# Editing a nanobody against a Micromonospora ribokinase

The target was a ribokinase from Micromonospora, an enzyme that phosphorylates ribose; the sequence used may represent one domain. The binder was a nanobody of 112 residues.

Target sequence: MLGRHHDDPTVAARELRKLGPRAAVVTAGPRGAAYSDADDTVLVPAQQVNVINTSGAGDTFLGTLAARLAHQFPLFHAVADGVAAATNFVRSGKQQ

Starting nanobody: EVQLVESGGGLVQAGGSLRLSCVASGIITDNNFLAWYRQPPGNERDWVATILRRKIAYADSVKGRFTVSRDNAKNTLYLQMNSLEPEDTATYYCWDQIYDIWGQGTLVTVSS

Predicted structure:
């Protein structure tokens, strides 16, 4: 079974990690974000939502990630918080 | 709509053990990012433990004493709490990242 495609964010994250860092994160827009480290590569999924404008979603993801890391959360948890926050942002922004 | 319901809280003496459960109304798989938080009386919610696939992490204050696990067949997340201390007294909440939802919480009181 070939579960991977050319633009698979999990493949991208795994390849980036091989370049040296202990972990890699690749954002994938409405699909969420891929996280890879020495133990595993996973897609942290986002709830599927339909929005016209995603402006600011990336900033929301990164801001949430940075805040969680500053509070000593592990990276994979911080990524999951970031995905959730970005999803809520695009959903809330649409409703503003 | 997915709902989360925590249970298993109660009064326990210091040094004792409790096992908390969080039952989801929807299907839980290995791809669900699930976490436990706790809110001590009069304080903000603190992170306790997280599980995604085989990746598990704990707050430093609970490492070695608490164990998170899940049973996908029962749509249930567990928190086994051993060697409990009075500072573990809190309302414990589970969180599902996909839906960004919380349970209503279960109160754990640890007496000396």
């Amino acid at each position: 079974m070939l579960g991977r495609h050319h633009d698979d964010p999990t493949v991208a994250a795994r390849e980036l990690r091989k370049l040296g860092p202990r972990a890699a994160v690749v954002t994938a827009g409405p699909r969420g974000a891929a996280y890879s480290d020495a133990d595993d590569t996973v897609l942290v999924p986002a709830q599927q939502v339909n929005v016209i404008n995603t402006s600011g979603a990336g900033d929301t993801f990164l801001g949430t990630l940075a805040a969680r890391l500053a509070h000593q959360f592990p990276l994979f948890h911080a990524v999951a918080d970031g995905v959730a926050a970005a999803t809520n942002f695009v959903r809330s922004g649409k409703q503003q | 709509e997915v709902q989360l319901v925590e249970s298993g809280g109660g009064l326990v003496q210091a040094g004792g053990s409790l096992r908390l459960s969080c039952v989801a109304s929807g299907i839980i798989t290995d791809n669900n990012f699930l976490a436990w938080y706790r809110q001590p009386p009069g304080n903000e919610r603190d992170w306790v433990a997280t599980i995604l696939r085989r990746k598990i992490a704990y707050a430093d204050s609970v490492k070695g004493r608490f164990t998170v696990s899940r049973d996908n067949a029962k749509n249930t997340l567990y928190l086994q709490m051993n060697s409990l201390e009075p500072e573990d007294t809190a309302t414990y909440y589970c969180w599902d990242q996909i839906y960004d939802i919380w349970g209503q919480g279960t109160l754990v009181t640890v007496s000396s």

The target's site comprised a helical face running from F76 to R91, strands carrying Y35 and V42 to P45, and loops bearing D37, D39, D40, A46, Q47, F73 and P74. Numbering is sequential along each chain and follows no antibody scheme.

Every structure and binding outcome here was computed, and none was measured. Each variant was compared with the reference, the best design up to that point. The first reference was the starting nanobody, for which no reliable binding pose was predicted.

## R53G

The R53G edit in the binder's CDR2 decreased its predicted affinity for the target. Glycine removed a long, charged side chain and allowed the backbone more freedom. Neither design docked convincingly, so no contacts explained the decline, and arginine stayed.

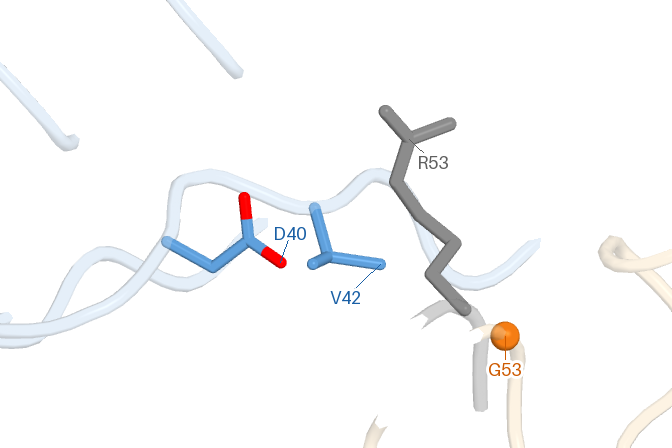
R53G is shown with the target's D40 and V42, with the old side chain in gray, the new residue in orange and target residues in blue. Dashes in these pictures mark polar contacts in a single prediction; a bond that most other predictions lack is treated as absent in the text.

## F33T

The predicted affinity of the F33T variant came out ahead of the reference. With threonine at this CDR1 position, the nanobody settled into a credible pose, in which T33 grazed the target's V44, P45 and A80. Such light contact suggested that the benefit lay in removing a bulky ring that had hindered the approach. F33T was carried forward.

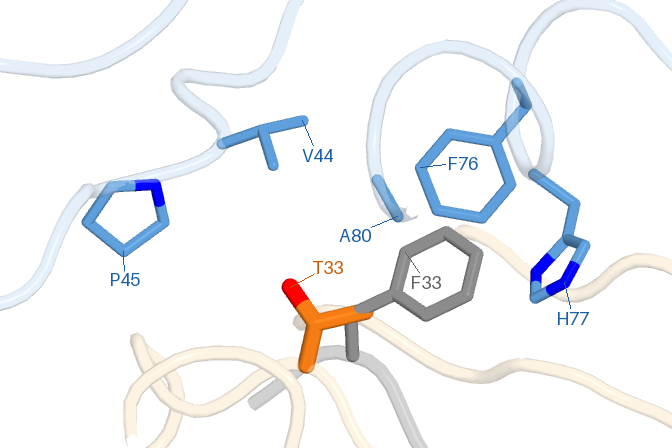
F33T is shown with the target's V44, P45, F76, H77 and A80.

## K55R

Predicted binding was essentially unchanged after K55R in CDR2. Lysine had rested against the target's Y35 and F76 and formed a salt bridge with its D37. Arginine kept these interactions, hydrogen-bonded to Y35, touched V42 and added a salt bridge to D40. Either positive side chain complemented the acidic loop, but the extra contacts brought no evident gain, and lysine was retained.

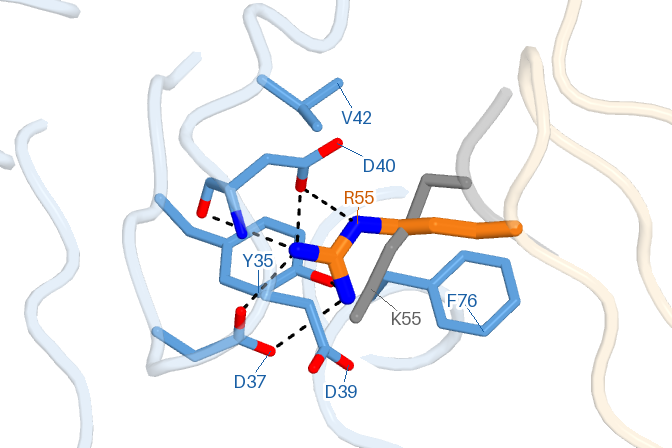
K55R is shown with the target's Y35, D37, D40, V42 and F76.

## T33A and A35P

Together, the CDR1 edits T33A and A35P seemed to hurt predicted binding. In the reference, T33 brushed the target's V44, P45 and A80, and the binder's A35 brushed H77. The variant had no dependable pose. Proline, which restricts the backbone and lacks an amide hydrogen, may have distorted the local fold, although the edits could not be judged separately. Both were discarded.

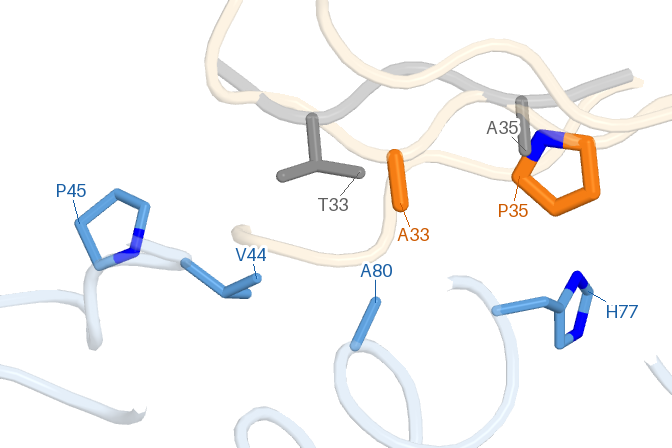
T33A and A35P are shown with the target's V44, P45, H77 and A80.

## A57F

The A57F edit in CDR2 sharply decreased predicted affinity. Alanine had sat against the target's P74, whereas with phenylalanine the complex could no longer be placed reliably. The methyl group probably occupied a gap too narrow for an aromatic ring. Alanine was kept.

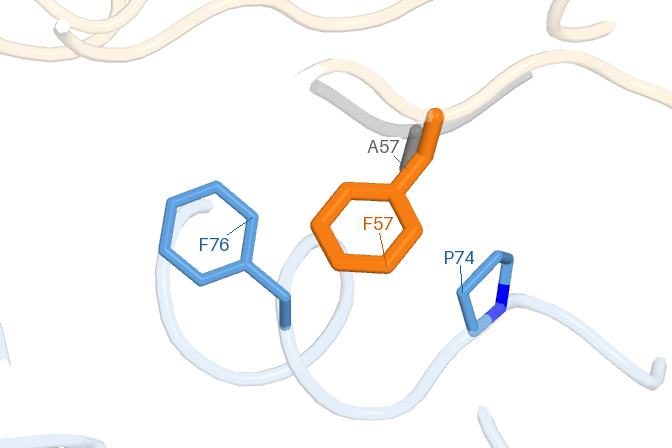
A57F is shown with the target's P74 and F76.

## L52W and K55L

The variant combining L52W and K55L, both in CDR2, came out behind the reference in predicted affinity. L52 had lain against the target's V42, V44 and F76, while K55 had touched Y35 and F76 and paired with D37. With both replaced, no trustworthy pose remained. Added bulk at 52, lost charge at 55, or both could have been responsible. Neither edit was adopted.

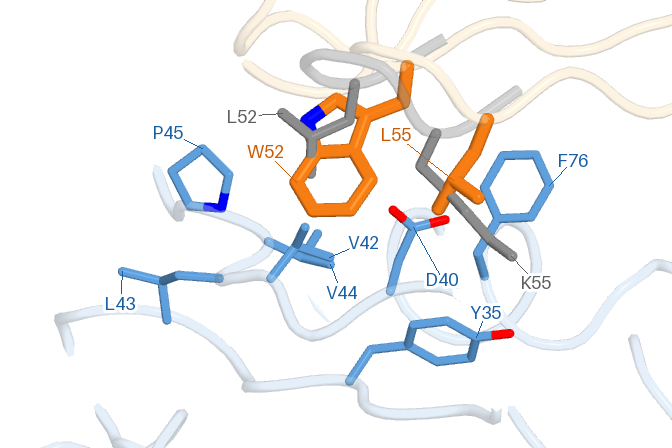
L52W and K55L are shown with the target's Y35, D40, V42, V44 and F76.

## D100S

After D100S in CDR3, predicted binding stayed about the same. Aspartate had packed against the target's N88 and hydrogen-bonded to it; serine kept a hydrogen bond but gave up the packing. A negative charge therefore appeared unnecessary beside this neutral amide. The reference did not change.

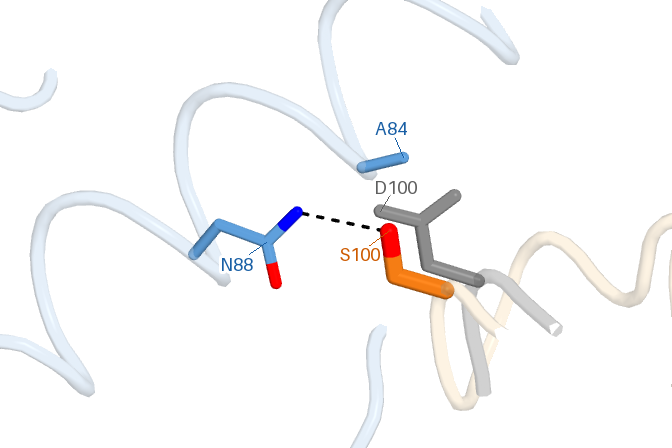
D100S is shown with the target's A84 and N88.

## Q97H

The Q97H edit in CDR3 seemed to help predicted binding. Glutamine had touched the target's A80 and hydrogen-bonded to the backbone of P45. Histidine preserved both interactions and also reached V44 and V83, plausibly because its compact ring filled the space between strand and helix while still offering a polar group.

Elsewhere, the binder's framework residue Y37 gained contact with the target's F73, while L52 lost contact with V42 and Y99 with Q47. Q97H joined F33T in the reference.

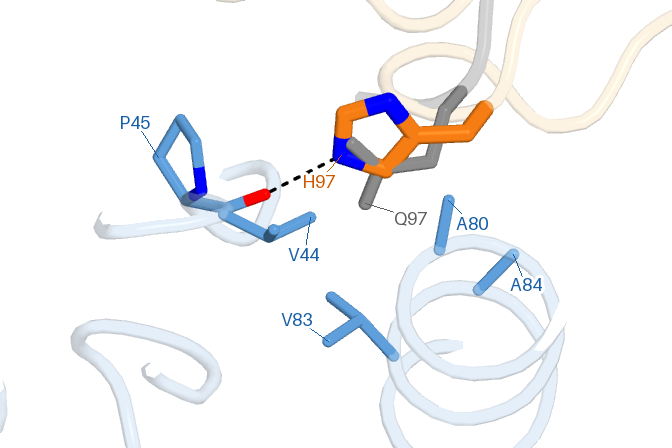
Q97H is shown with the target's V44, P45, A80 and V83.

## T33L

The T33L edit in CDR1 did not appreciably alter predicted affinity. Threonine by now packed against the target's A80, and leucine extended this contact to F76 and H77. However, the binder's W95 lost its own contact with A80, so the gain and loss may have cancelled. Threonine remained.

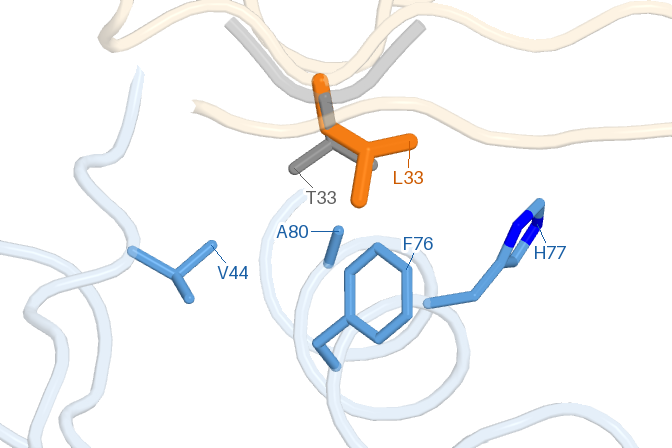
T33L is shown with the target's F76, H77 and A80.

## L52R

The predicted affinity of the L52R variant fell far behind the reference. Leucine at this CDR2 position had rested on the target's F76, and with arginine no convincing pose emerged. A long, charged side chain was probably a poor match for this nonpolar spot, despite the acidic loop nearby. The edit was rejected.

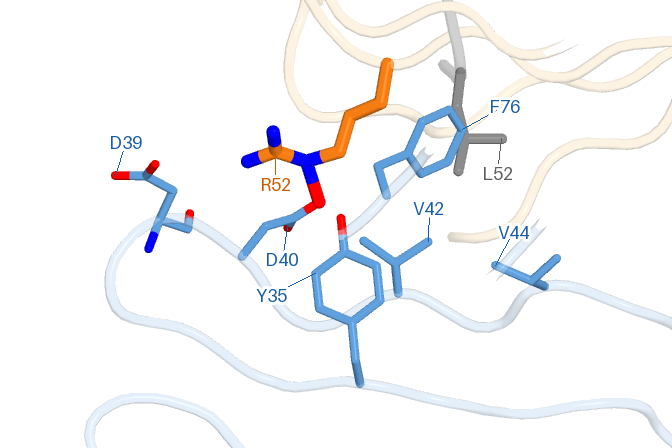
L52R is shown with the target's D39, D40, V42, V44 and F76.

## W95Y

Predicted binding was greatly reduced after W95Y in CDR3. Tryptophan had covered H77, A80 and D81 on the target's helix, whereas tyrosine made no persistent contact. The smaller ring apparently could not replace the broad indole surface.

The surrounding interface also shifted. The binder's Y37 lost the target's F73 and H77, and H97 lost V44, while the binder's W47 met H77 and its L52 and R53 met V42. Tryptophan was retained.

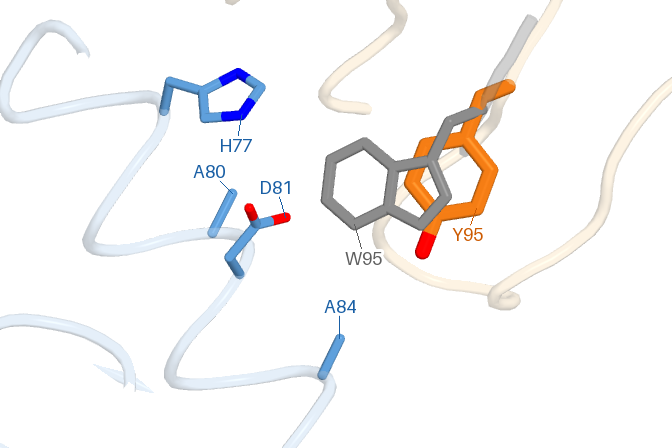
W95Y is shown with the target's H77, A80, D81 and A84.

## I98M

The I98M edit in CDR3 seemed not to matter for predicted binding. Isoleucine and methionine both lay against the target's P45 and Q47, suggesting that this edge of the site accepted nonpolar side chains of differing shape. Methionine was not carried forward.

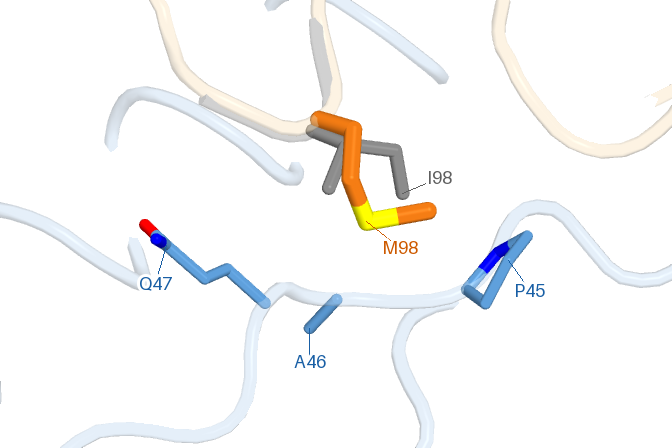
I98M is shown with the target's P45, A46 and Q47.

## L52Y

The L52Y edit in CDR2 decreased predicted affinity. Tyrosine kept leucine's contact with the target's F76, touched V42 and hydrogen-bonded to the backbone of L43. These added contacts did not explain the decline, although it was consistent with the poor showing of other large side chains here. Leucine stayed.

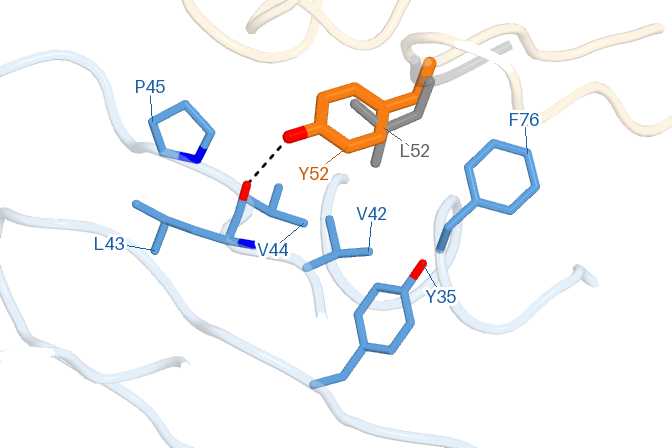
L52Y is shown with the target's V42, L43 and F76.

## I98L and D100A

With I98L and D100A together in CDR3, predicted affinity came out ahead of the reference. Leucine kept isoleucine's contacts with the target's P45 and Q47 and added A46. Aspartate in this reference had touched A84; alanine touched both A84 and T87, and its backbone hydrogen-bonded to N88.

The binder's W95 also reached the target's A84, and the backbone of Y99 bonded to R91, although the binder's Y37 lost F73. The loop may have settled more closely along the helix, but neither edit could be credited alone. Both entered the reference.

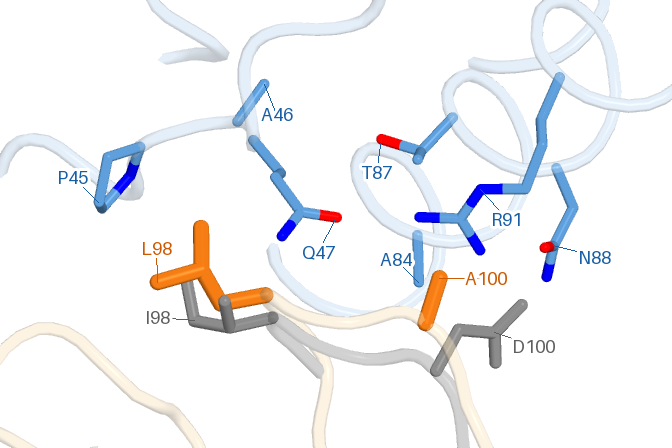
I98L and D100A are shown with the target's P45, A46, Q47, A84, T87, N88 and R91.

## L52V

Predicted binding held about level after L52V in CDR2. Valine, like leucine, packed against the target's F76. Set beside the results with larger residues, this suggested that a modest aliphatic side chain was sufficient here. The reference kept leucine.

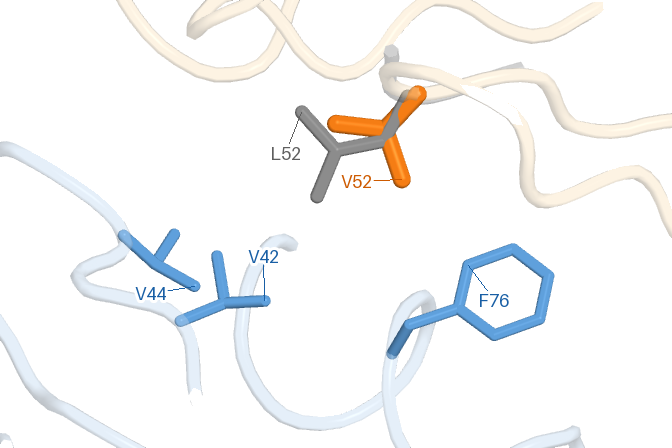
L52V is shown with the target's V42, V44 and F76.

## H97F

The H97F edit in CDR3 seemed to hurt predicted binding severely. Histidine had contacted the target's V44, A80 and V83 and hydrogen-bonded to the P45 backbone. Phenylalanine, whose ring cannot form that bond, lay instead against H77, A80 and D81.

The binder's W95 lost the target's H77 and A80, and its Y37 lost H77, which W47 now touched. The new ring thus appeared to give up a polar anchor and intrude on the tryptophan's place. Histidine was kept.

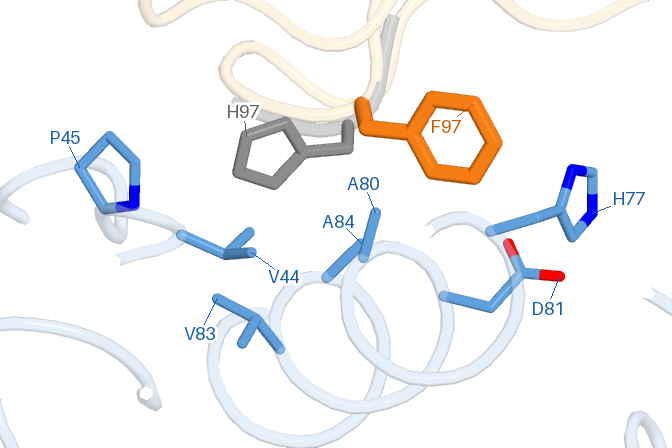
H97F is shown with the target's V44, P45, H77, A80, D81 and V83.

## K55R and Y99F

Combining K55R in CDR2 with Y99F in CDR3 decreased predicted affinity. Lysine in this reference formed salt bridges with the target's D37, D39 and D40 and packed against Y35, D40 and F76. Arginine gained a hydrogen bond to Y35 but lost the D39 bridge and the packing on D40. Phenylalanine at 99 preserved the backbone hydrogen bond to the target's R91, so the visible losses lay at 55. Neither edit was kept.

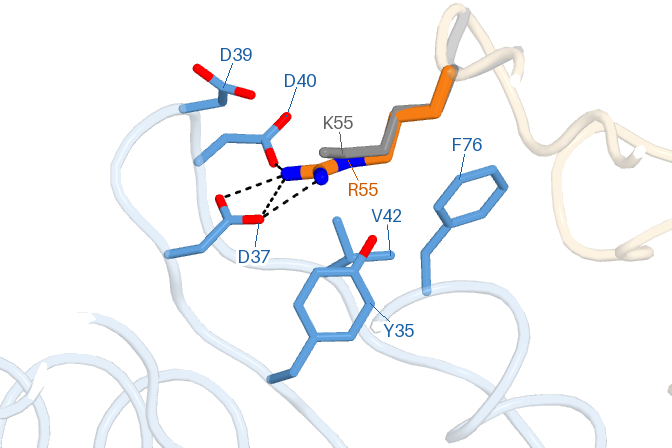
K55R is shown with the target's Y35, D37, D39, D40 and F76.

## K55R alone

The K55R variant without Y99F also came out behind the reference in predicted affinity. Arginine again bonded to the target's Y35 while giving up the D39 salt bridge and the packing on D40, so Y99F was not needed to explain the preceding decline.

The same edit had been neutral earlier, when lysine paired only with D37. Once lysine engaged more of the acidic loop, replacing it apparently carried a cost, and it was retained.

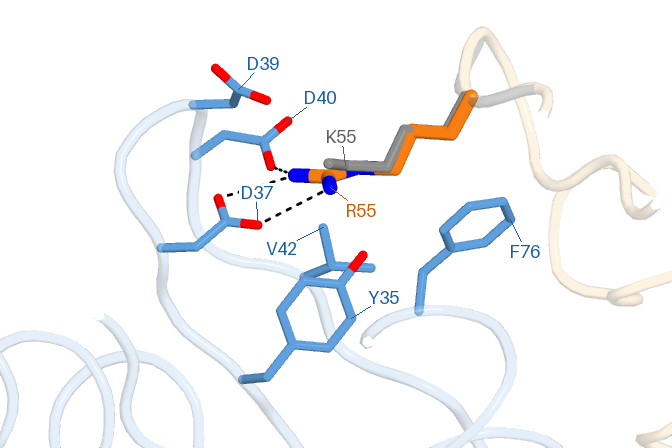
K55R is shown with the target's Y35, D37, D39, D40 and F76.

## I51F

After I51F in CDR2, predicted binding was about the same. Both side chains made only glancing contact with the target's F76, suggesting that this position contributed little directly. The binder's K55 gained packing against D39 and lost it against Y35. The edit was not adopted.

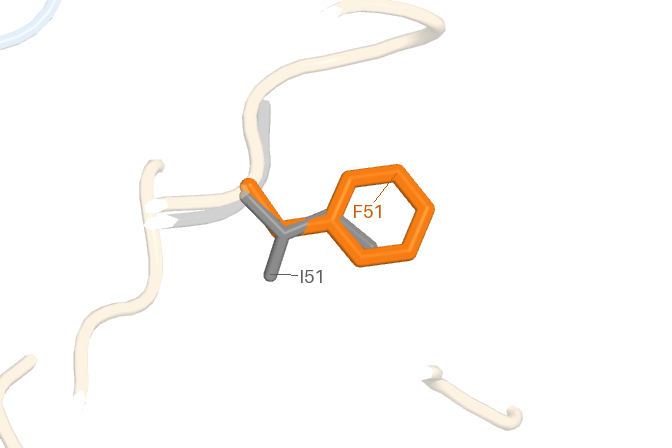
The I51F edit is shown with no target residue close enough to be drawn.

## The final design

The best design carried F33T, Q97H, I98L and D100A. Its predicted binding was far better than that of the starting nanobody, and its interface was modelled with confidence.

Final nanobody: EVQLVESGGGLVQAGGSLRLSCVASGIITDNNTLAWYRQPPGNERDWVATILRRKIAYADSVKGRFTVSRDNAKNTLYLQMNSLEPEDTATYYCWDHLYAIWGQGTLVTVSS

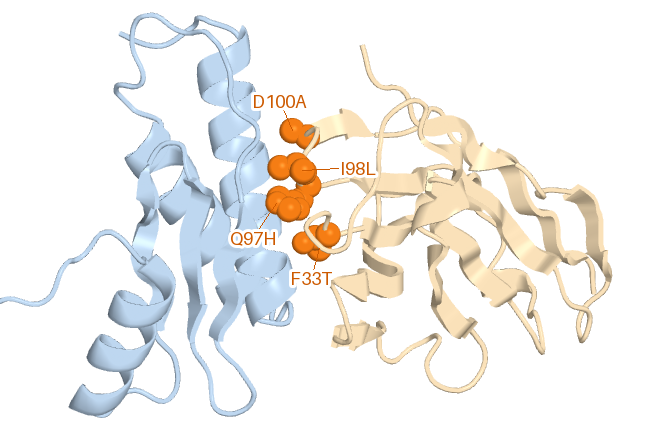
The final complex is shown with the target in pale blue, the binder in pale orange and the side chains that differ from the start as orange spheres.

## What the predictions favored

On the target's helix, the predictions favored tryptophan at binder position 95, spread over H77, A80, D81 and A84. Beside it, histidine at 97 combined packing against V44, A80 and V83 with a hydrogen bond to the P45 backbone. Leucine at 98 and alanine at 100, favored as a pair, extended the interface to the target's Q47 and T87, with backbone hydrogen bonds from 99 and 100 reaching R91 and N88.

Around the target's P74 and F76, the predictions favored compact nonpolar side chains: leucine or valine at binder position 52 and alanine at 57. Lysine at 55 best matched the acidic loop of D37, D39 and D40, and threonine or leucine suited position 33 beside A80. The binder's N31 on P45, W47 on F73 and P74, and Y37 and T50 hydrogen-bonded to H77 completed the interface, although none was varied.

The predictions argued against phenylalanine at 33, 57 or 97, large or charged residues at 52, and tyrosine at 95. Glycine at 53 and the pairing of alanine at 33 with proline at 35 also fared poorly. Additional contacts were not enough on their own, and an edit was best judged by what it preserved across the whole interface.